Scientist: The target is a PepSY domain-containing protein from Cardiobacterium.

Target sequence: MRKILLSTLAAALTAGAAFAEVPLKALQDLPKDAYIPAGVTFIEGADDETGGVDFTVQSSGKLADIAADIQAKAQERGWTEAANEVGEDSAKFEYKKMNGNELEYSINYVLLPEGGKTQIEVVFLDERK

Starting minibinder: SEQARRQRYIREKAIRIVEANPDRFGLDVPELKLALNLLFPPDSDPRFAEPNFRLIARRYVDDPAKAAELYAMLLRIIQ

The two are predicted to dock like this:
Amino acid sequence: MRKILLSTLAAALTAGAAFAEVPLKALQDLPKDAYIPAGVTFIEGADDETGGVDFTVQSSGKLADIAADIQAKAQERGWTEAANEVGEDSAKFEYKKMNGNELEYSINYVLLPEGGKTQIEVVFLDERK
Amino acid sequence: SEQARRQRYIREKAIRIVEANPDRFGLDVPELKLALNLLFPPDSDPRFAEPNFRLIARRYVDDPAKAAELYAMLLRIIQ
């Protein structure tokens, strides 16, 4: 009985803490290693203080152009491509920054249309922390 | 591949949770299934599963307490 109640409370507290960590307020708060297309509007973000940052930005640019820009910048940065899904109205890219055989960070981009604009959802995982 | 099988399992289980609980969490099920299909491609690194579930819960559930509950349910798929 008490173990069940403690497990339920711990799960709620853990999940609540993950959403109540450090909210990010602007583009300047985002990880420097996370490429962000030019000209975006900051929507929201959070830092879980364990090396994970998730954030959303929005662009007036076309999804296909933004996807191509991200792919070009990923290549310029020497990121390893782990996943690539490109559709007419969606895209997902997953990249890794390697230092030899050691993973330094991973980054995941999801592009979706939103109200005539392109929503860019990003998850950045810093493995150095 | 085993990684592709694992990612398909995670995605399918997450979709089932979403389909079973639309009113509980106030979900737009078609939209969320599209997002889950995009977030969990076969060759994706399994370590993105936890942050992807956090993103899903945060973005698609308005009530923070319900978002935390959905996140906890999804997280059990990968524990």

All structures and binding outcomes here are computed rather than measured.

The first round changes the binder's second helix: E to R at position 31 and L to V at position 39. What happens?

Colleague: The pair is predicted to be helpful and becomes the baseline. E31 had no stable contact, whereas R31 forms a salt bridge with the target's E114 and a hydrogen bond to its P113 backbone. L39 rested against the target's V110; the smaller V39 only grazes it and K92. The charge reversal plausibly helps, but the two mutations share the credit.

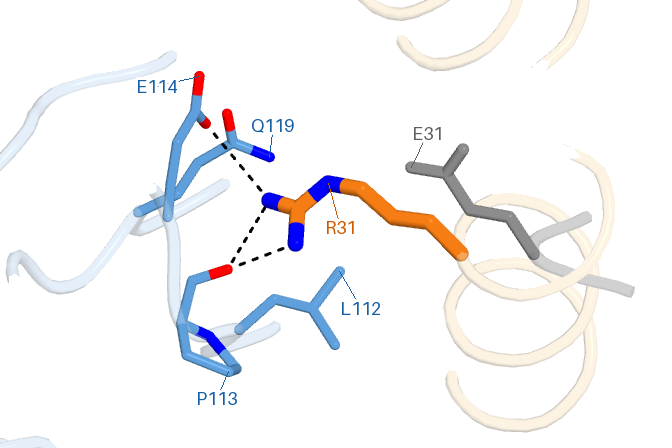
E to R at position 31 near the target's P113 and E114, with the old side chain gray, the new one orange and target residues blue. In every panel, a dashed line is a polar contact in that particular model; only those that persist from model to model count as bonds in the text.

Scientist: What about L to F at position 55, in the third helix?

Colleague: It comes out far behind in the prediction. L55 fits against the target's D54 and E121, while the variant has no reliable binding arrangement. The rigid ring may be too bulky there.

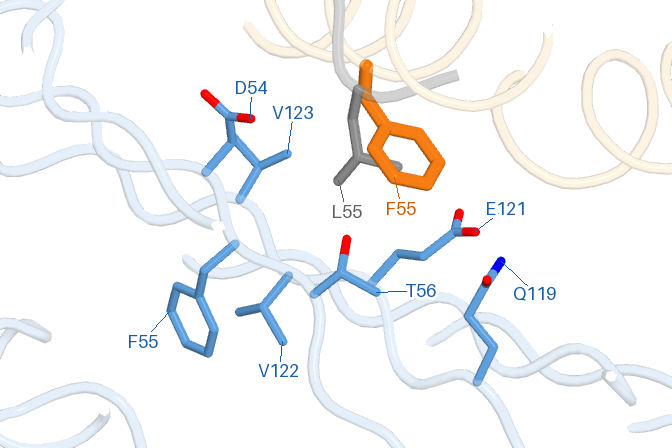
L to F at position 55, with the target's D54, T56 and E121.

Scientist: And F to L at position 48, in the third helix, with Y to H at position 71, in the fourth?

Colleague: Together they are predicted to be harmful. F48 lay across the target's E94, S106, I107, N108, V123 and L125, and Y71 against its A18 and F19. Smaller side chains may cover these surfaces poorly, but the variant's placement is uncertain and neither mutation can be singled out.

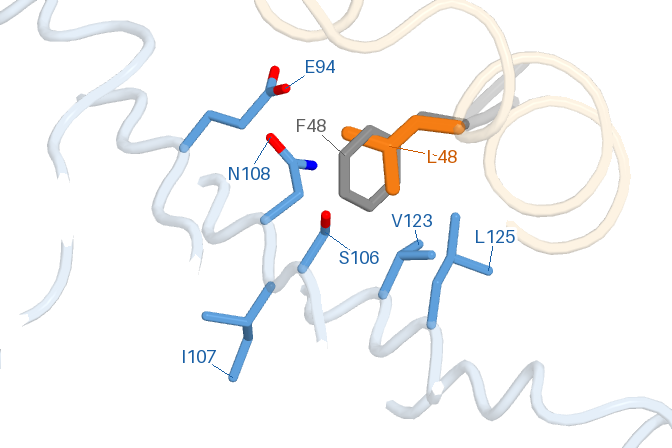
F to L at position 48, with the target's N108, V123 and L125.

Scientist: How does R to W at position 59, in the third helix, fare?

Colleague: It is predicted to be very harmful. R59 touches the target's T56 and hydrogen-bonds to its Q119. Tryptophan yields no dependable pose, perhaps because it lacks arginine's flexible reach and positive charge beside an acidic surface.

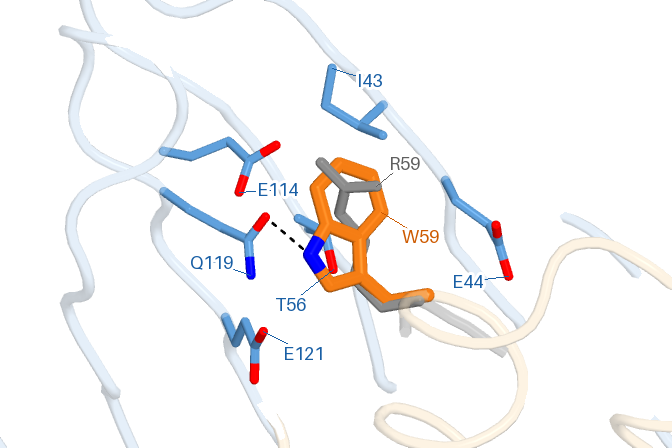
R to W at position 59, with the target's E44, T56 and Q119.

Scientist: Suppose we combine L to M at position 38, in the second helix, with L to A at position 55?

Colleague: That falls behind in the prediction. M38 keeps the target's S90 and K92 and adds A91, but gives up V110 and L112. A55 still reaches the target's D54 but loses E121. Either loss of packing could be responsible.

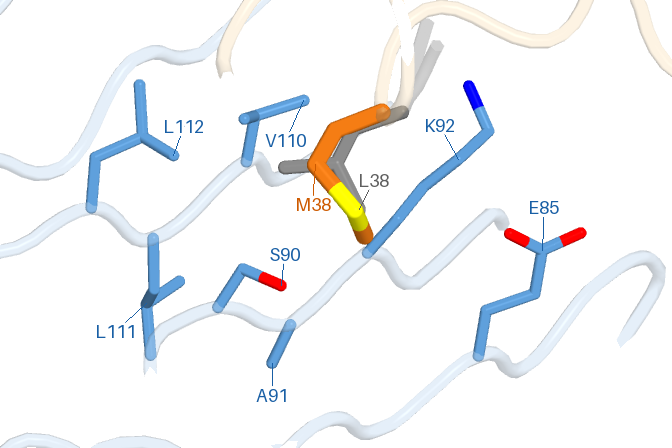
L to M at position 38, with the target's S90, K92, V110 and L112.

Scientist: What does Y to L at position 71 do?

Colleague: The prediction puts it far behind. The model cannot place this variant with confidence. Leucine is hydrophobic, but may be a poor substitute for a flat ring against the target's A18 and F19.

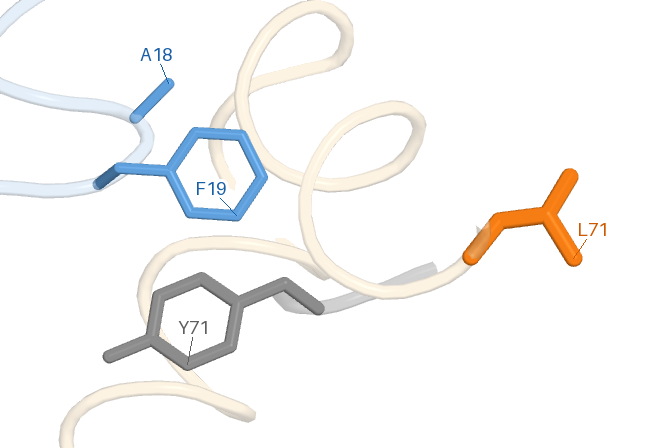
Y to L at position 71, laid onto the earlier pose beside the target's A18 and F19.

Scientist: And R to P at position 59?

Colleague: This is predicted to be strongly harmful, leaving no trustworthy pose. Like tryptophan, proline removes the arginine that bonds to the target's Q119, and it may also disrupt the helix.

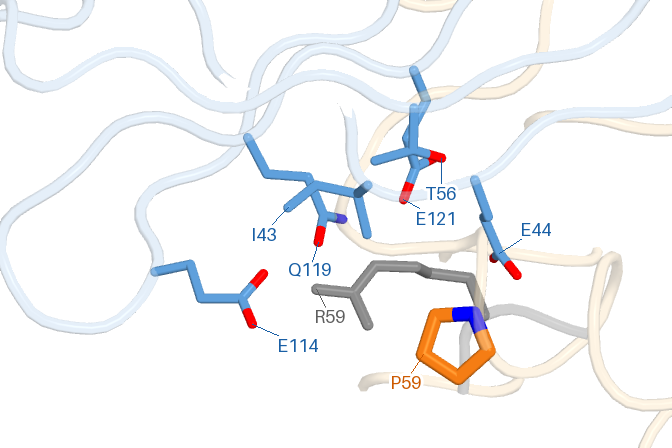
R to P at position 59, laid onto the earlier pose near the target's T56 and Q119.

Scientist: What about L to F at position 38 with N to D at position 52, in the third helix?

Colleague: They come out far behind in the prediction, with no settled pose. A ring might crowd leucine's place by the target's K92 and V110, while aspartate could upset N52's hydrogen bond to the target's N108. This round cannot separate them.

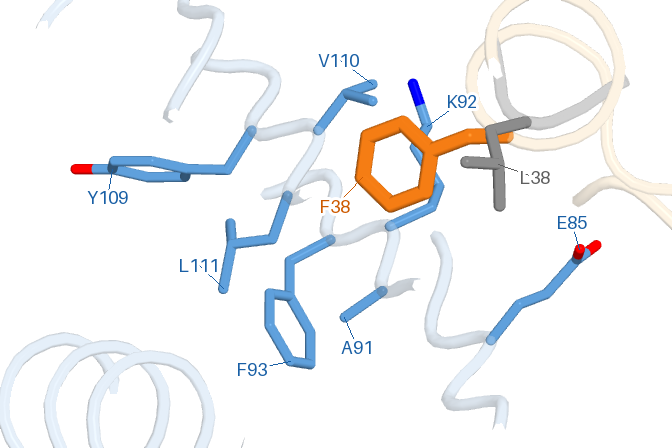
L to F at position 38, laid onto the earlier pose near the target's K92 and V110.

Scientist: How about Y to K at position 71?

Colleague: It is predicted to be very harmful, again without a reliable pose. Lysine brings a charge to the target's nonpolar A18 and F19. Taken with the leucine and histidine variants, this suggests that tyrosine's large aromatic face matters.

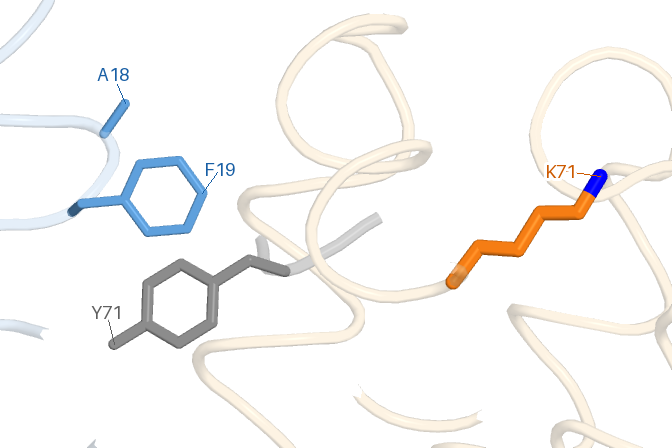
Y to K at position 71, laid onto the earlier pose beside the target's A18 and F19.

Scientist: What follows from A to K at position 35, in the second helix?

Colleague: It comes out ahead in the prediction and joins the baseline. A35 only brushed the target's L112, whereas lysine is long enough to form a salt bridge with its E121. That seems to outweigh the binder's L38 losing the target's V110 and L112, and its Y60 losing a hydrogen bond to Q119.

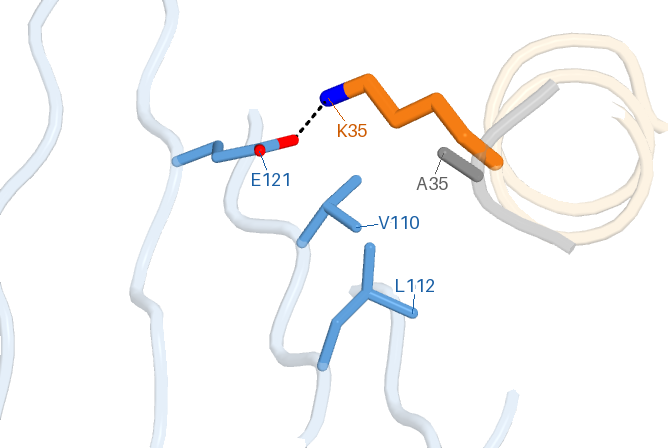
A to K at position 35, with the target's L112 and E121.

Scientist: And R to F at position 47 with F to T at position 48, both in the third helix?

Colleague: The combination is predicted to be harmful. R47 sat near the target's like-charged K96 but formed a salt bridge with E127; F47 merely skims L125. T48 trades phenylalanine's broad packing for faint contact with the target's N108 and L125, and the binder's N52 loses its hydrogen bond. Both mutations may contribute.

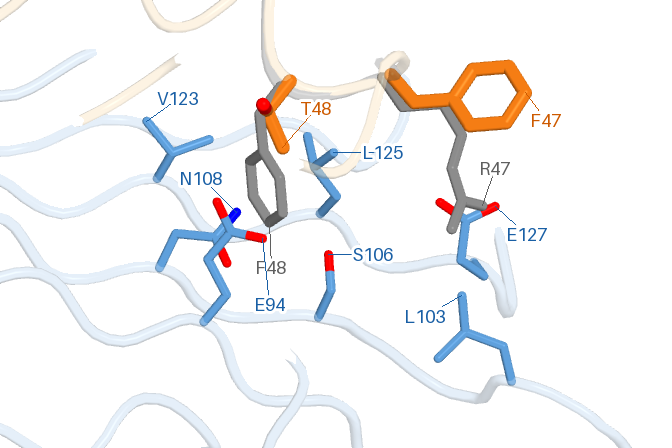
R to F at position 47 and F to T at position 48, with the target's N108, L125 and E127.

Scientist: What about R to Q at position 31?

Colleague: Glutamine comes out behind in the prediction. It holds none of arginine's contacts with the target's L112, P113 and E114. This isolates the value of R31, which probably lies in both length and charge.

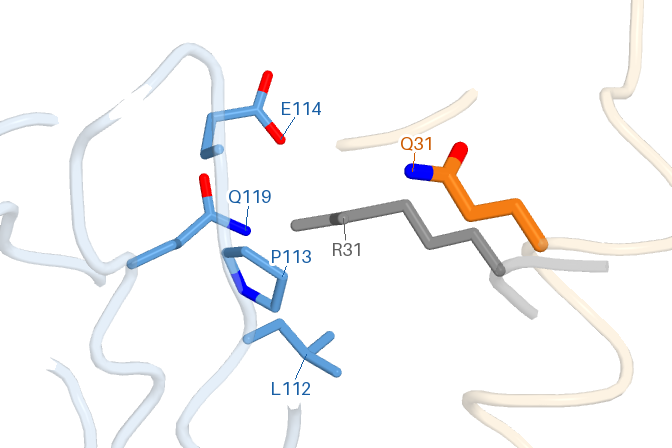
R to Q at position 31, with the target's L112, P113 and E114.

Scientist: Then L to R at position 34, in the second helix, with L to F at position 55?

Colleague: The prediction leaves them far behind, with no convincing pose. L34 had nestled against the target's S90 and L112, and L55 against D54 and E121. Since F55 alone was already very unfavorable, we learn little about R34.

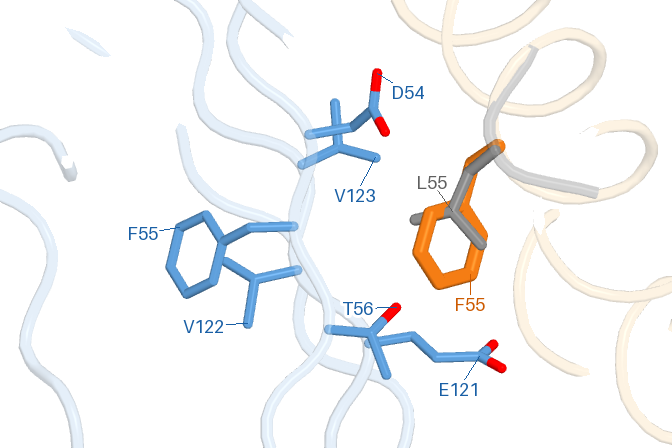
L to F at position 55, laid onto the earlier pose near the target's D54 and E121.

Scientist: How do R to L at position 31 and L to H at position 38 fare?

Colleague: They are predicted to be harmful. H38 retains leucine's contacts with the target's S90 and K92 and adds hydrogen bonds to E85 and S90, but L31 has no lasting contact. Given the glutamine result, losing arginine is a likely cause; histidine's own effect is unknown.

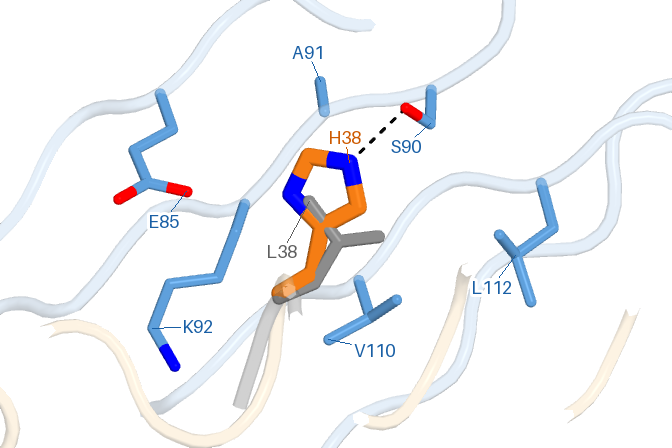
L to H at position 38, with the target's E85, S90 and K92.

Scientist: And N to D at position 52 by itself?

Colleague: It comes out far behind in the prediction, and its placement is uncertain. Aspartate has nearly asparagine's shape, but lacks the amide that can donate a hydrogen bond to the target's N108, and adds negative charge near an acidic target. This mutation could explain the earlier result with F38.

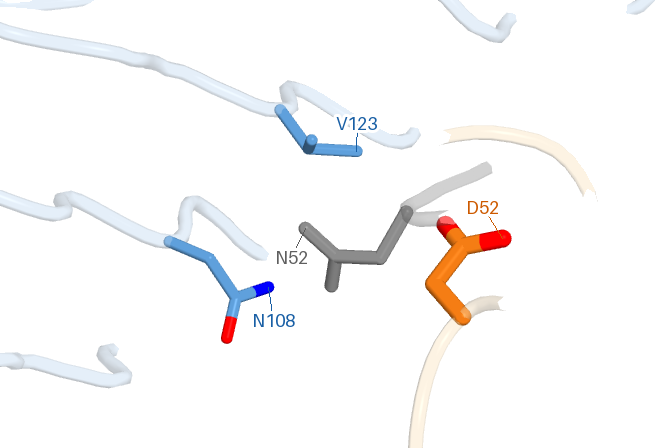
N to D at position 52, with the target's N108 and V123.

Scientist: What does P to S at position 41 do, in the loop after the second helix?

Colleague: It is predicted to be very helpful and enters the baseline. Proline hardly met the target's K92, while serine hydrogen-bonds to it and sits against E85. The binder's D45 also no longer has its charge close to the target's E94. A small polar residue may let the loop settle better.

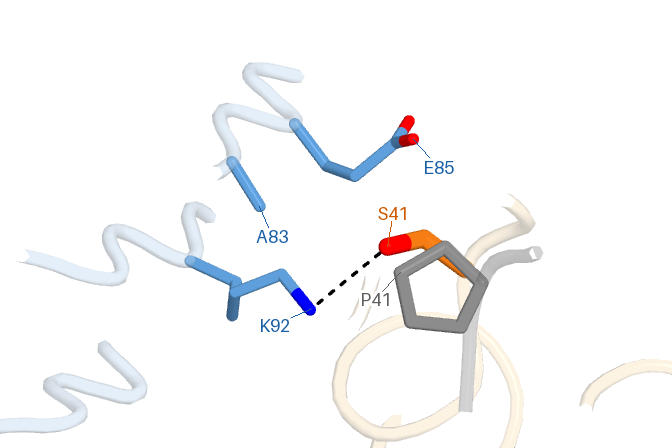
P to S at position 41, with the target's E85 and K92.

Scientist: What about D to E at position 43, in that loop, with F to I at position 48?

Colleague: Together they are predicted to be very harmful. Position 43 makes only glancing contact either way, but I48 loses phenylalanine's broad footprint, just grazing the target's N108 and L125. The binder's R47 and N52 also lose hydrogen bonds. The missing ring is the likelier cause, although it is never changed alone.

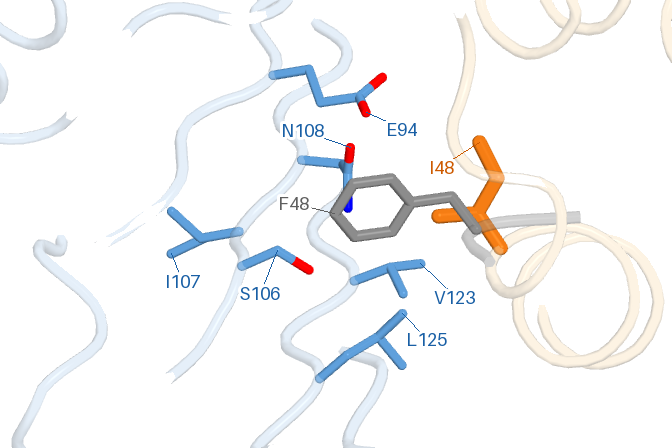
F to I at position 48, with the target's N108, V123 and L125.

Scientist: And P to A at position 64, in the fourth helix?

Colleague: It is predicted to be harmless but no improvement, so the baseline stays. Proline had no steady contact and alanine scarcely reaches the target's F19, so this position seems peripheral.

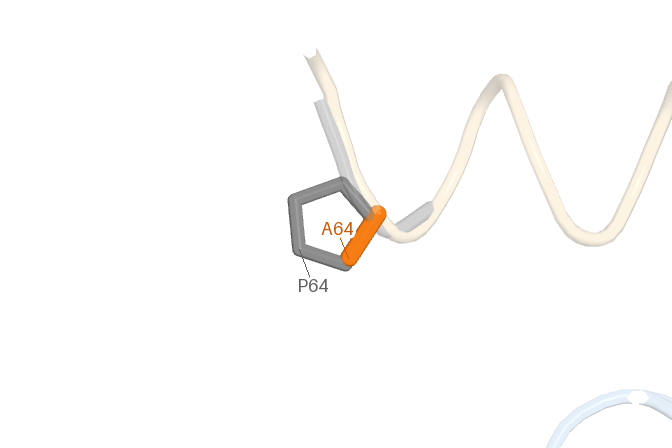
P to A at position 64, with no target residue close enough to draw.

Scientist: Which design is best overall, and what does this target want?

Colleague: The best carries E to R at position 31, A to K at position 35, L to V at position 39 and P to S at position 41. It comes out far ahead of the start, with a confidently predicted interface.

Final sequence: SEQARRQRYIREKAIRIVEANPDRFGLDVPRLKLKLNLVFSPDSDPRFAEPNFRLIARRYVDDPAKAAELYAMLLRIIQ

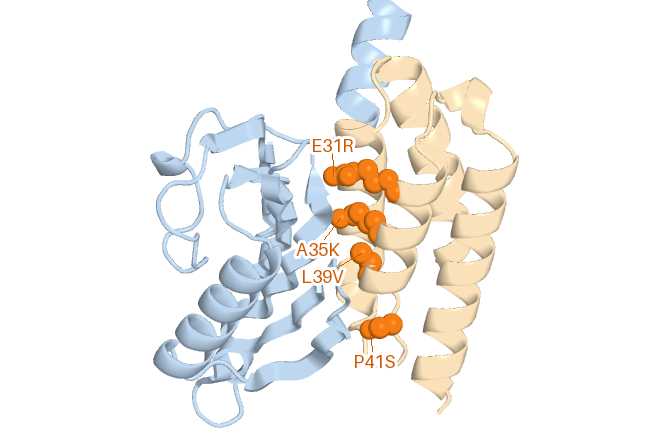
The final complex, with the target pale blue, the binder pale orange and the side chains that differ from the start as orange spheres.

Colleague: The predictions favor long, positive side chains facing the target's acidic residues: R31 at E114, K35 at E121 and R59 at E44 and Q119. The binder's R47, R54 and R58 also form salt bridges, though their individual importance is untested. Aromatic rings appear to carry the packing, with F48 across the target's strands and Y71 against its F19. Leucine suits position 55 and, less certainly, 34 and 38. Neutral hydrogen-bonding residues are favored at S41 and N52, facing the target's K92 and N108.

The predictions argue against shrinking or replacing those rings, removing the arginines at 31 and 59, putting phenylalanine at 55, leaving proline at 41, or placing a negative charge at 52.